The target is a YwgA family protein from Bacillales, and the binder is a helical minibinder of 74 residues.

Target sequence: MLEQHIKVMSLLQKAGDITGRKKLQKMIYIGKKLGMPFYEKYDFRRYGPYSEELSLRLEELHQFGFISEVREEKAGYHQYRYELAPMGEHFLAGKAERATFAEQETIITEMNACSSKFLELISTVLFLEPARKEEVIRKVHTLKKTQNYSGEDIDRAYSYIERWKQQAK

Starting binder sequence: MSREGKAMMKRFRKILKDLAEEMSDPDGDKEYVREELRLFLAIVEFRKRRARDPEVRRELEELLRMIRAVLRRS

Folding the sequences together gives this model.
């Protein structure tokens, strides 16, 4: 239970800030699929992977004062930015043995550099495993029709996944 | 006590209730629950040391006593 709060804080420590609730959901789902020790139960929804457990955990971390959730106004919509609060940084520093993602920092920072749209594609490919690439291409075009992913986008998603899986070994 | 302090304390009390119930479960993993209680103790101690509101500090002190009592009975 509380160990998973530490895991989320450790991910934020390595990522810096993460812009978007859905992006954070995708990042933790992808991390989980790559073998990182996240145990939140996920459903695959219209806009990608979603975990109610993670949402509750984020709310608790905010209530503890360990993370900040900043609402940012964009043209026509609202967006949330997540990062460790100073109090969360201090707590995590005192628990250095539990801050576990030093070896995954490159994967985490690369995920955070990706757009939410591209992470949605990556998470979809991972969700469809072990389906063959040809079947994945057909399902992506059906399930994610409105995203207009190209064959080049899908090839790029496979390249990222293969590289990340090799780094996770 | 502030609205934020009330929300935090409500959540902390819920966590203790849930962990104490798990500790009482004869089929539960008691050592896992003890480790969770130790981590919870550390979180609450950390928050108490930084509490500015005396009422919040008193609430956290009481919570720490309850957590330690559950650990001693385990």
């Amino acid at each position: 239970m509380l160990e998973q709060h530490i895991k989320v804080m450790s991910l934020l420590q390595k990522a810096g800030d993460i812009t978007g609730r859905k992006k954070l959901q995708k990042m933790i789902y992808i991390g989980k699929k790559l073998g990182m020790p996240f145990y939140e139960k996920y459903d695959f929804r219209r806009y990608g992977p979603y975990s109610e457990e993670l949402s509750l955990r984020l709310e608790e971390l905010h209530q503890f004062g360990f993370i900040s959730e900043v609402r940012e106004e964009k043209a026509g919509y609202h967006q949330y930015r997540y990062e460790l609060a100073p109090m969360g940084e201090h707590f995590l520093a005192g628990k250095a043995e539990r801050a576990t993602f030093a070896e995954q920092e490159t994967i985490i920072t690369e995920m955070n550099a990706c757009s939410s749209k591209f992470l949605e594609l990556i998470s979809t490919v991972l969700f469809l495993e072990p389906a063959r690439k040809e079947e994945v291409i057909r399902k992506v075009h059906t399930l994610k029709k409105t995203q207009n992913y190209s064959g080049e986008d899908i090839d790029r998603a496979y390249s990222y996944i293969e590289r990340w899986k090799q780094q996770a070994k | 006590m502030s609205r934020e302090g009330k929300a935090m304390m409500k959540r902390f009390r819920k966590i203790l209730k849930d962990l104490a119930e798990e500790m009482s479960d004869p089929d539960g993993d008691k050592e896992y629950v003890r480790e969770e209680l130790r981590l919870f103790l550390a979180i609450v101690e950390f928050r108490k040391r930084r509490a500015r509101d005396p009422e919040v500090r008193r609430e956290l002190e009481e919570l720490l006593r309850m957590i330690r009592a559950v650990l001693r009975r385990s």

The site is mostly helical. It includes the target's N-terminal residues Met1, Leu2 and Glu3, and a hydrophobic surface formed by Leu2, Ile6, Phe64, Phe66, Met87 and Phe91. The target's Glu60, Gln63, His90 and Lys95 add polar groups. The binder faces this site with its first two helices.

All structures and binding effects described here are computed, so however reasonable they look, they remain predictions that no experiment has checked. Each mutant is built on the working design, meaning the best design so far, and is compared with it.

We begin with I43K, which is far inferior to the starting design by the score. Ile43, on binder helix 2, lies against the target's Phe66 and Phe91. With lysine there, the binder cannot be placed reliably on the target. Burying a charge among aromatic rings strips it of water without supplying a counter-charge, which is the likely cost. The starting design remains the working design.

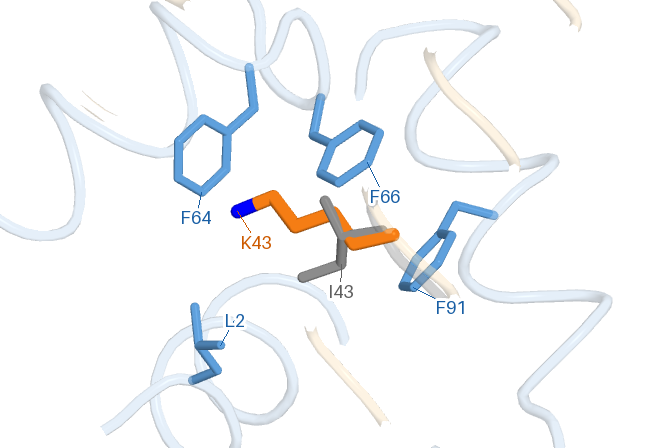
I43K, laid onto the earlier design's pose near target Leu2, Phe64, Phe66 and Phe91, with the old side chain in gray, the new one in orange and target residues in blue. The close-ups each come from a single predicted structure, whose polar contacts are dashed; the discussion ignores those that don't recur across predictions.

The next mutant combines F12L with E35R, and the score puts it about level with the working design. On helix 1, Leu12 touches the target's Phe64, as Phe12 does. On helix 2, Glu35 has no lasting partner on the target, and Arg35 only grazes the target's Glu3. Both changes may be neutral, or one may offset the other. This mutant is not carried forward.

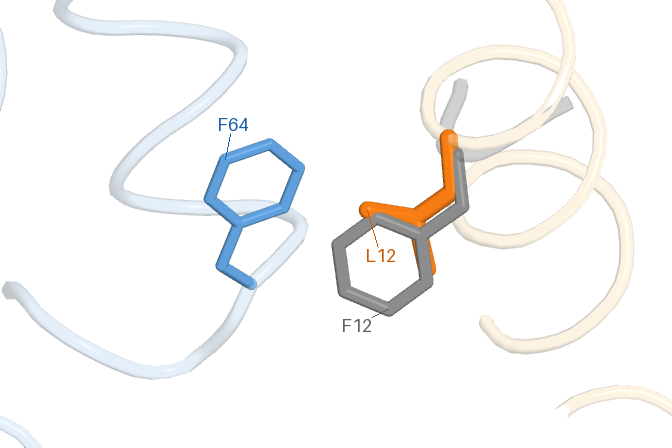
F12L beside the target's Phe64.

R11Q together with A42N is far inferior by the score. Arg11, on helix 1, rests against the target's Glu60 and forms a salt bridge with it, while Ala42, on helix 2, just reaches the target's Phe91 and Lys95. The mutant has no dependable bound arrangement. Neutral glutamine cannot keep the salt bridge, and asparagine may fit poorly where alanine sits, but the two effects cannot be separated.

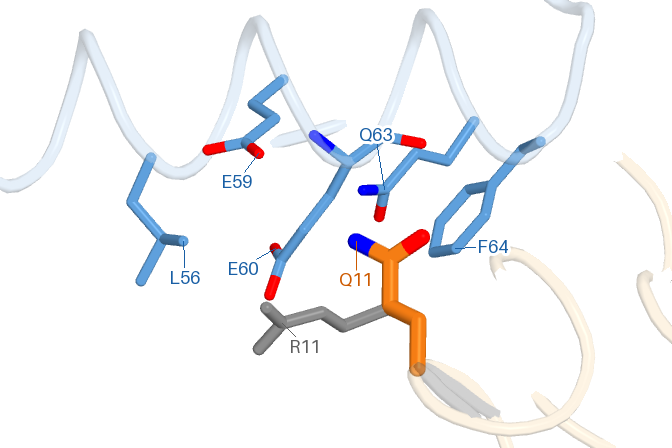
R11Q, laid onto the earlier design's pose, with target residues including Glu59, Glu60 and Gln63.

Making R11M, I43W and R47Y at once also gives a far inferior design by the score. In the working design, Arg11 pairs with the target's Glu60 and Ile43 meets the aromatic surface. Arg47, further along helix 2, hydrogen bonds to the backbone of the target's Phe64 and leans on its Met87. No trustworthy placement emerges for the mutant. Methionine removes a charge, tryptophan adds much bulk, and tyrosine lacks arginine's flexible reach, so any of them could contribute.

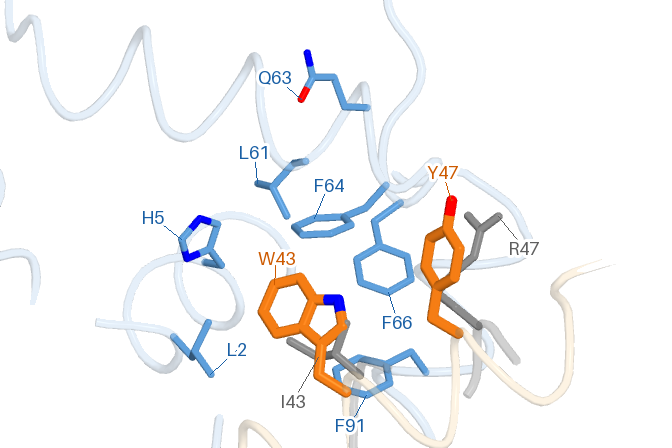
I43W and R47Y, with target residues including Leu2, Phe64, Phe66 and Phe91.

R47K alone is inferior by the score. Lys47 keeps the hydrogen bond to the target's Phe64 backbone and the contact with Met87, and it also touches Phe66. On helix 1, however, the binder's Ile15 loses contact with Phe64. A small shift in how the binder sits may explain the result, showing how a change that preserves charge can still be felt on another helix. Arg47 stays.

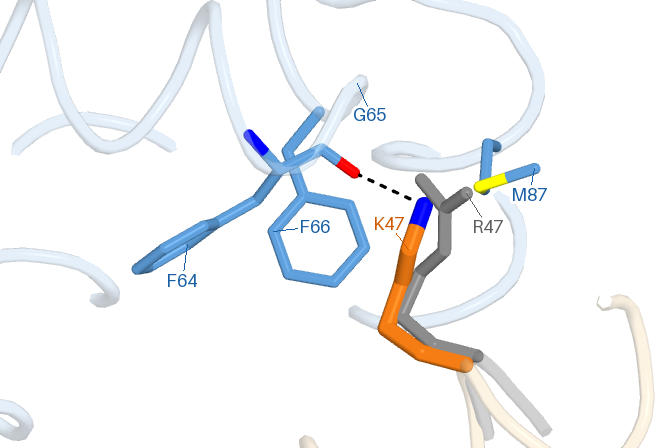
R47K with the target's Phe64, Gly65, Phe66 and Met87.

E35R, now on its own, is superior by the score. Where Glu35 makes no lasting contact, Arg35 forms a salt bridge with the target's Glu3. Replacing a negative charge near an acidic target residue with a long, positive side chain plausibly accounts for the gain. The earlier pairing with F12L gave neither this bridge nor a gain, which suggests that Leu12 cancels the benefit. E35R enters the working design.

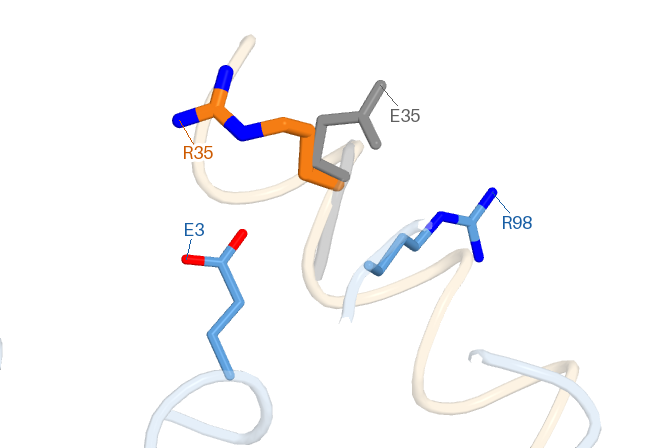
E35R with the target's Glu3 and Arg98.

Adding A7I and E22M produces a mutant that is superior by the score. Both positions are on helix 1. Ala7 scarcely reaches the target's Gln63, whereas the larger Ile7 settles against it, since even a polar side chain offers carbon atoms to pack against. Neither Glu22 nor Met22 holds a steady contact with the target here. The visible gain is at position 7, but this mutant cannot assign the credit. Both changes are carried forward.

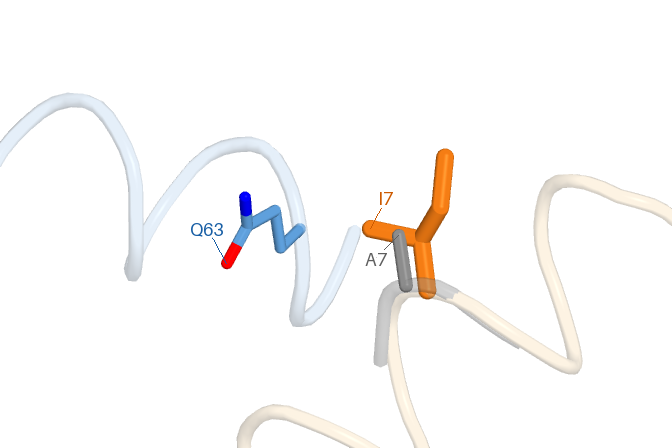
A7I beside the target's Gln63.

By the score, I43L is inferior to this new working design. Ile43 now contacts the target's Leu2 as well as Phe66 and Phe91. Leu43 keeps those aromatic partners but trades Leu2 for Phe64, and the binder's Ile15 also loses Leu2. Leucine and isoleucine have the same size and differ in where they branch, so this position appears to select for shape as well as hydrophobicity. Ile43 is retained.

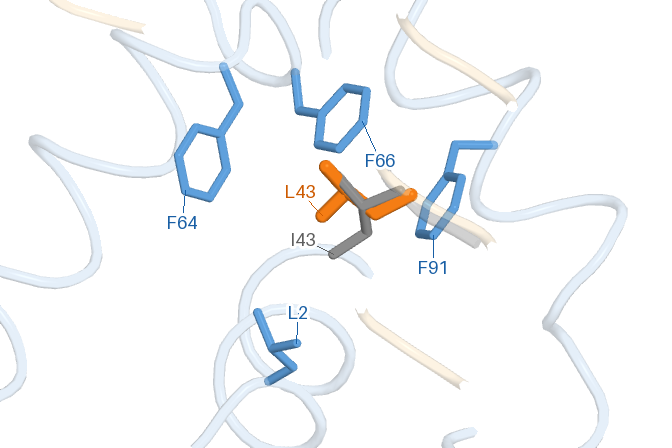
I43L among the target's Leu2, Phe64, Phe66 and Phe91.

The mutant carrying L19F and E36H is far inferior by the score. Leu19, on helix 1, lies against the target's Met1. Glu36, on helix 2, touches Met1 and Leu2 and hydrogen bonds to the backbone of Met1, Leu2 and Glu3. A carboxylate suits the start of a helix, where backbone NH groups lack partners. Histidine would imitate this poorly, and phenylalanine may crowd Met1. Either could explain why the mutant's position on the target becomes uncertain.

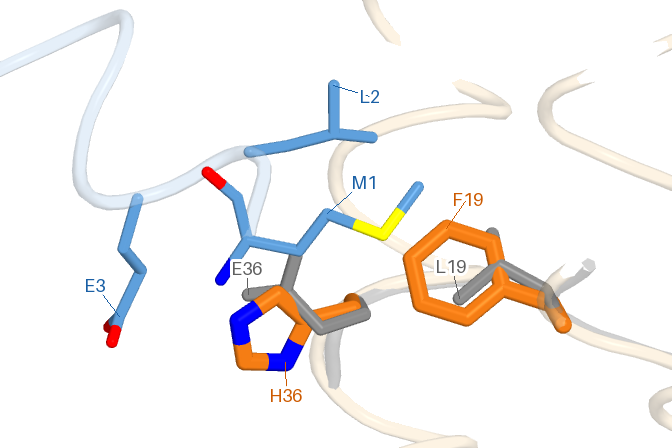
E36H and L19F, laid onto the earlier design's pose, with the target's Met1, Leu2 and Glu3.

With M8R and E36R, the design is again far inferior by the score. Met8, on helix 1, only brushes the target's Gln63 and Phe64. Glu36 lies close to the like charge of the target's Glu3, so reversing its charge might look attractive. Arginine, however, cannot accept hydrogen bonds from backbone NH groups, and the mutant finds no convincing placement. Those bonds probably outweigh the repulsion, although a new charge at position 8 may also hurt. Neither change is kept.

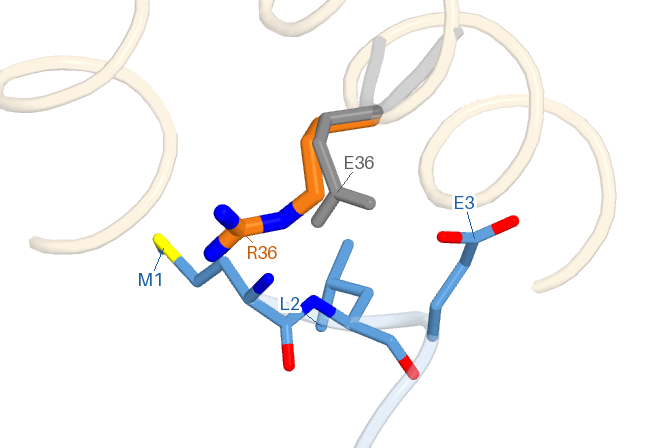
E36R, laid onto the earlier design's pose, with the target's Met1, Leu2 and Glu3.

M8L, A42S and E55A together are superior by the score. Leu8 makes proper contact with the target's Phe64, which Met8 only brushes. Ser42 adds a hydroxyl with little extra bulk and hydrogen bonds to the target's Lys95, which Ala42 hardly reaches. Position 55, on helix 3, has no steady contact with the target as either glutamate or alanine. The new packing and the new hydrogen bond are both plausible contributors, though neither is isolated. All three changes join the working design.

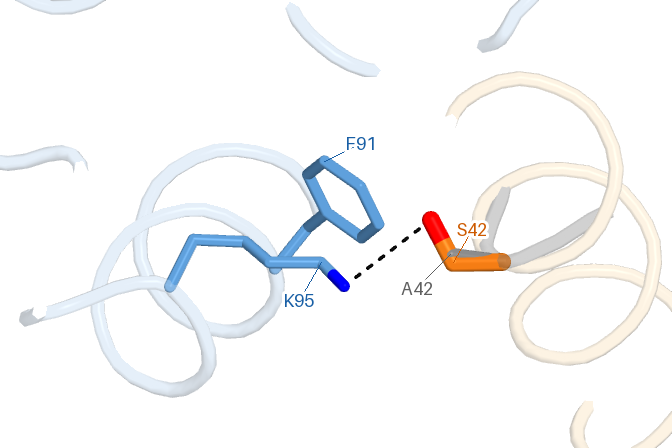
A42S with the target's Phe91 and Lys95.

Next come L8M, L39F and F46P, a combination that is far inferior by the score. Leu8 contacts the target's Phe64. On helix 2, Leu39 fits against the target's Leu2, Glu3 and Ile6, while Phe46 spreads across Phe66, Met87, His90 and Phe91. The mutant cannot be positioned with confidence. Proline removes that broad aromatic contact and tends to disrupt a helix, Phe39 may be too large, and Met8 may give back the packing on Phe64. Their shares of the loss are unknown.

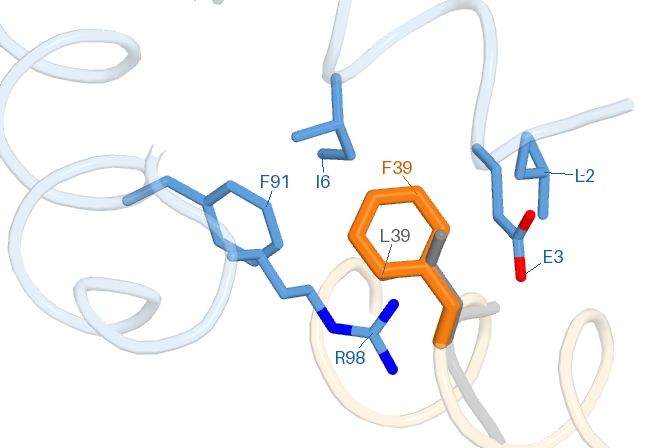
L39F, laid onto the earlier design's pose, with target residues including Leu2, Glu3, Ile6 and Phe91.

The single change M22S is far inferior by the score. In the working design Met22 only skims the target's Met1, and Ser22 has no steady partner, so the local contacts do not explain so large a loss. Further along helix 1, Arg11 loses its packing against the target's Glu60 and a hydrogen bond to Gln63, and Phe12 loses Phe64. Instead, Ile7 and Arg11 touch the target's Phe64, and Arg11 also reaches Leu2. Serine favors helices less than methionine does, so helix 1 may be settling differently. Met22 stays.

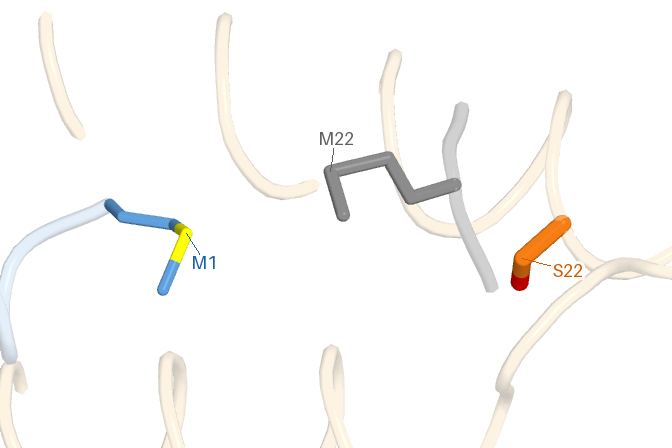
M22S near the target's Met1.

I43T leaves the design far inferior by the score. Threonine branches at the same carbon as isoleucine, but it is shorter and carries a hydroxyl. Where Ile43 sits against the target's Leu2, Phe66 and Phe91, the mutant yields no reliable complex. Taken with the lysine and leucine mutants, this suggests that position 43 needs isoleucine's shape and its nonpolar surface together.

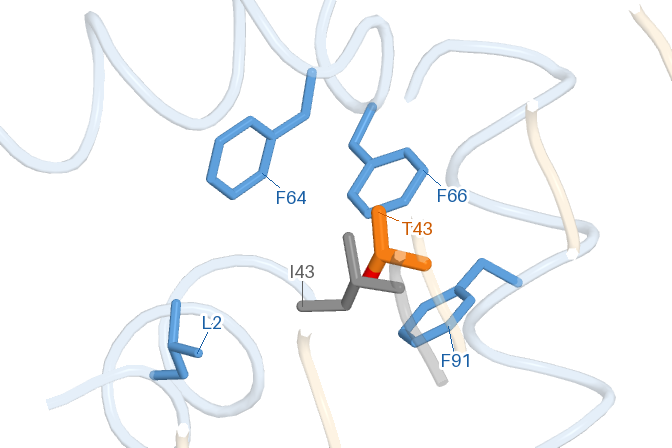
I43T, laid onto the earlier design's pose, with the target's Leu2, Phe64, Phe66 and Phe91.

For R47A, the result is inferior by the score. Alanine is too short to replace Arg47's hydrogen bond to the target's Phe64 backbone or its contact with Met87, and it finds no other partner. These lost interactions probably account for the drop, which is milder than that from a polar residue at position 43. The working design keeps its arginine.

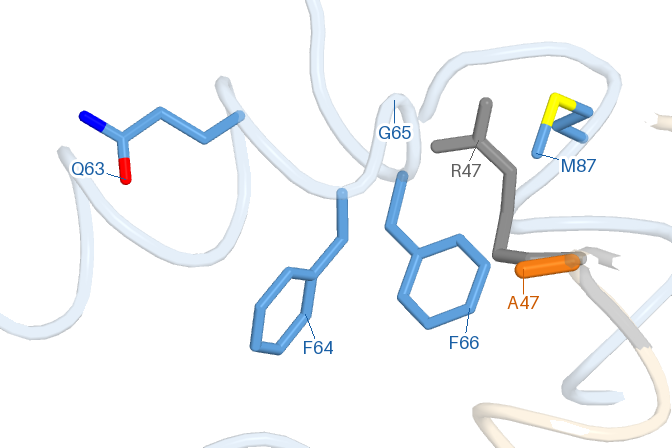
R47A with target residues including Phe64, Gly65, Phe66 and Met87.

A mutant with L8F, F12A and S42A is far inferior by the score. Phe8 touches the target's Phe64 as Leu8 does, but Ala12 no longer reaches that ring. Ala42 gives up the hydrogen bond to the target's Lys95 and rests on Phe91, and the binder's Ile15 loses contact with the target's Met1. A larger residue at position 8 apparently cannot make up for these losses, though no single change can be blamed. None is kept.

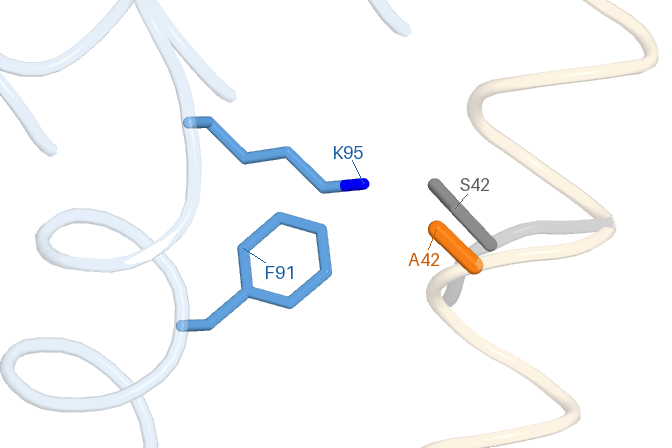
S42A with the target's Phe91 and Lys95.

The best design overall is therefore the working design carrying A7I, M8L, E22M, E35R, A42S and E55A. It is far superior to the starting design by the score, and its interface is predicted with confidence.

Final binder sequence: MSREGKILMKRFRKILKDLAEMMSDPDGDKEYVRRELRLFLSIVEFRKRRARDPAVRRELEELLRMIRAVLRRS

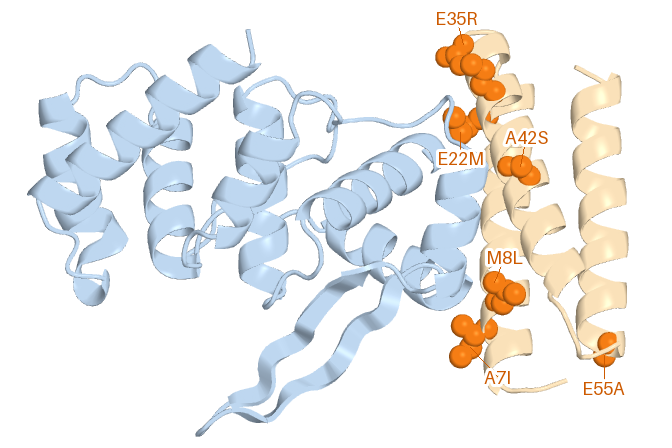
The whole final complex, with the target in pale blue, the binder in pale orange and the side chains that differ from the start as orange spheres.

Against this target, the predictions favor a closely fitted hydrophobic center. On binder helix 2, Leu39, Phe40, Ile43 and Phe46 cover the surface around the target's Leu2, Phe66 and Phe91. The evidence is clearest at position 43, where isoleucine is preferred to leucine, threonine and lysine. On helix 1, sizeable nonpolar side chains are favored: Leu8, Phe12 and Ile15 around the target's Phe64, Ile7 on its Gln63, and Leu19 on its Met1. Methionine is strongly preferred to serine at binder position 22, despite making little contact.

Around that center, the predictions favor polar side chains with specific partners. The binder's Glu36 caps the target's N-terminal backbone, and its Arg47 reaches the backbone of the target's Phe64. The binder's Arg11 and Arg35 pair with the target's Glu60 and Glu3, respectively, and its small Ser42 bonds to the target's Lys95. Of these, only Arg35 and Arg47 are supported by single changes.

The predictions argue against charge or polarity at binder position 43 and against shortening Arg47. With less certainty, because the changes come in groups, they also disfavor replacing Glu36 or Arg11, shrinking Phe12, enlarging Leu19, Leu39 or Ile43, and putting proline in place of Phe46.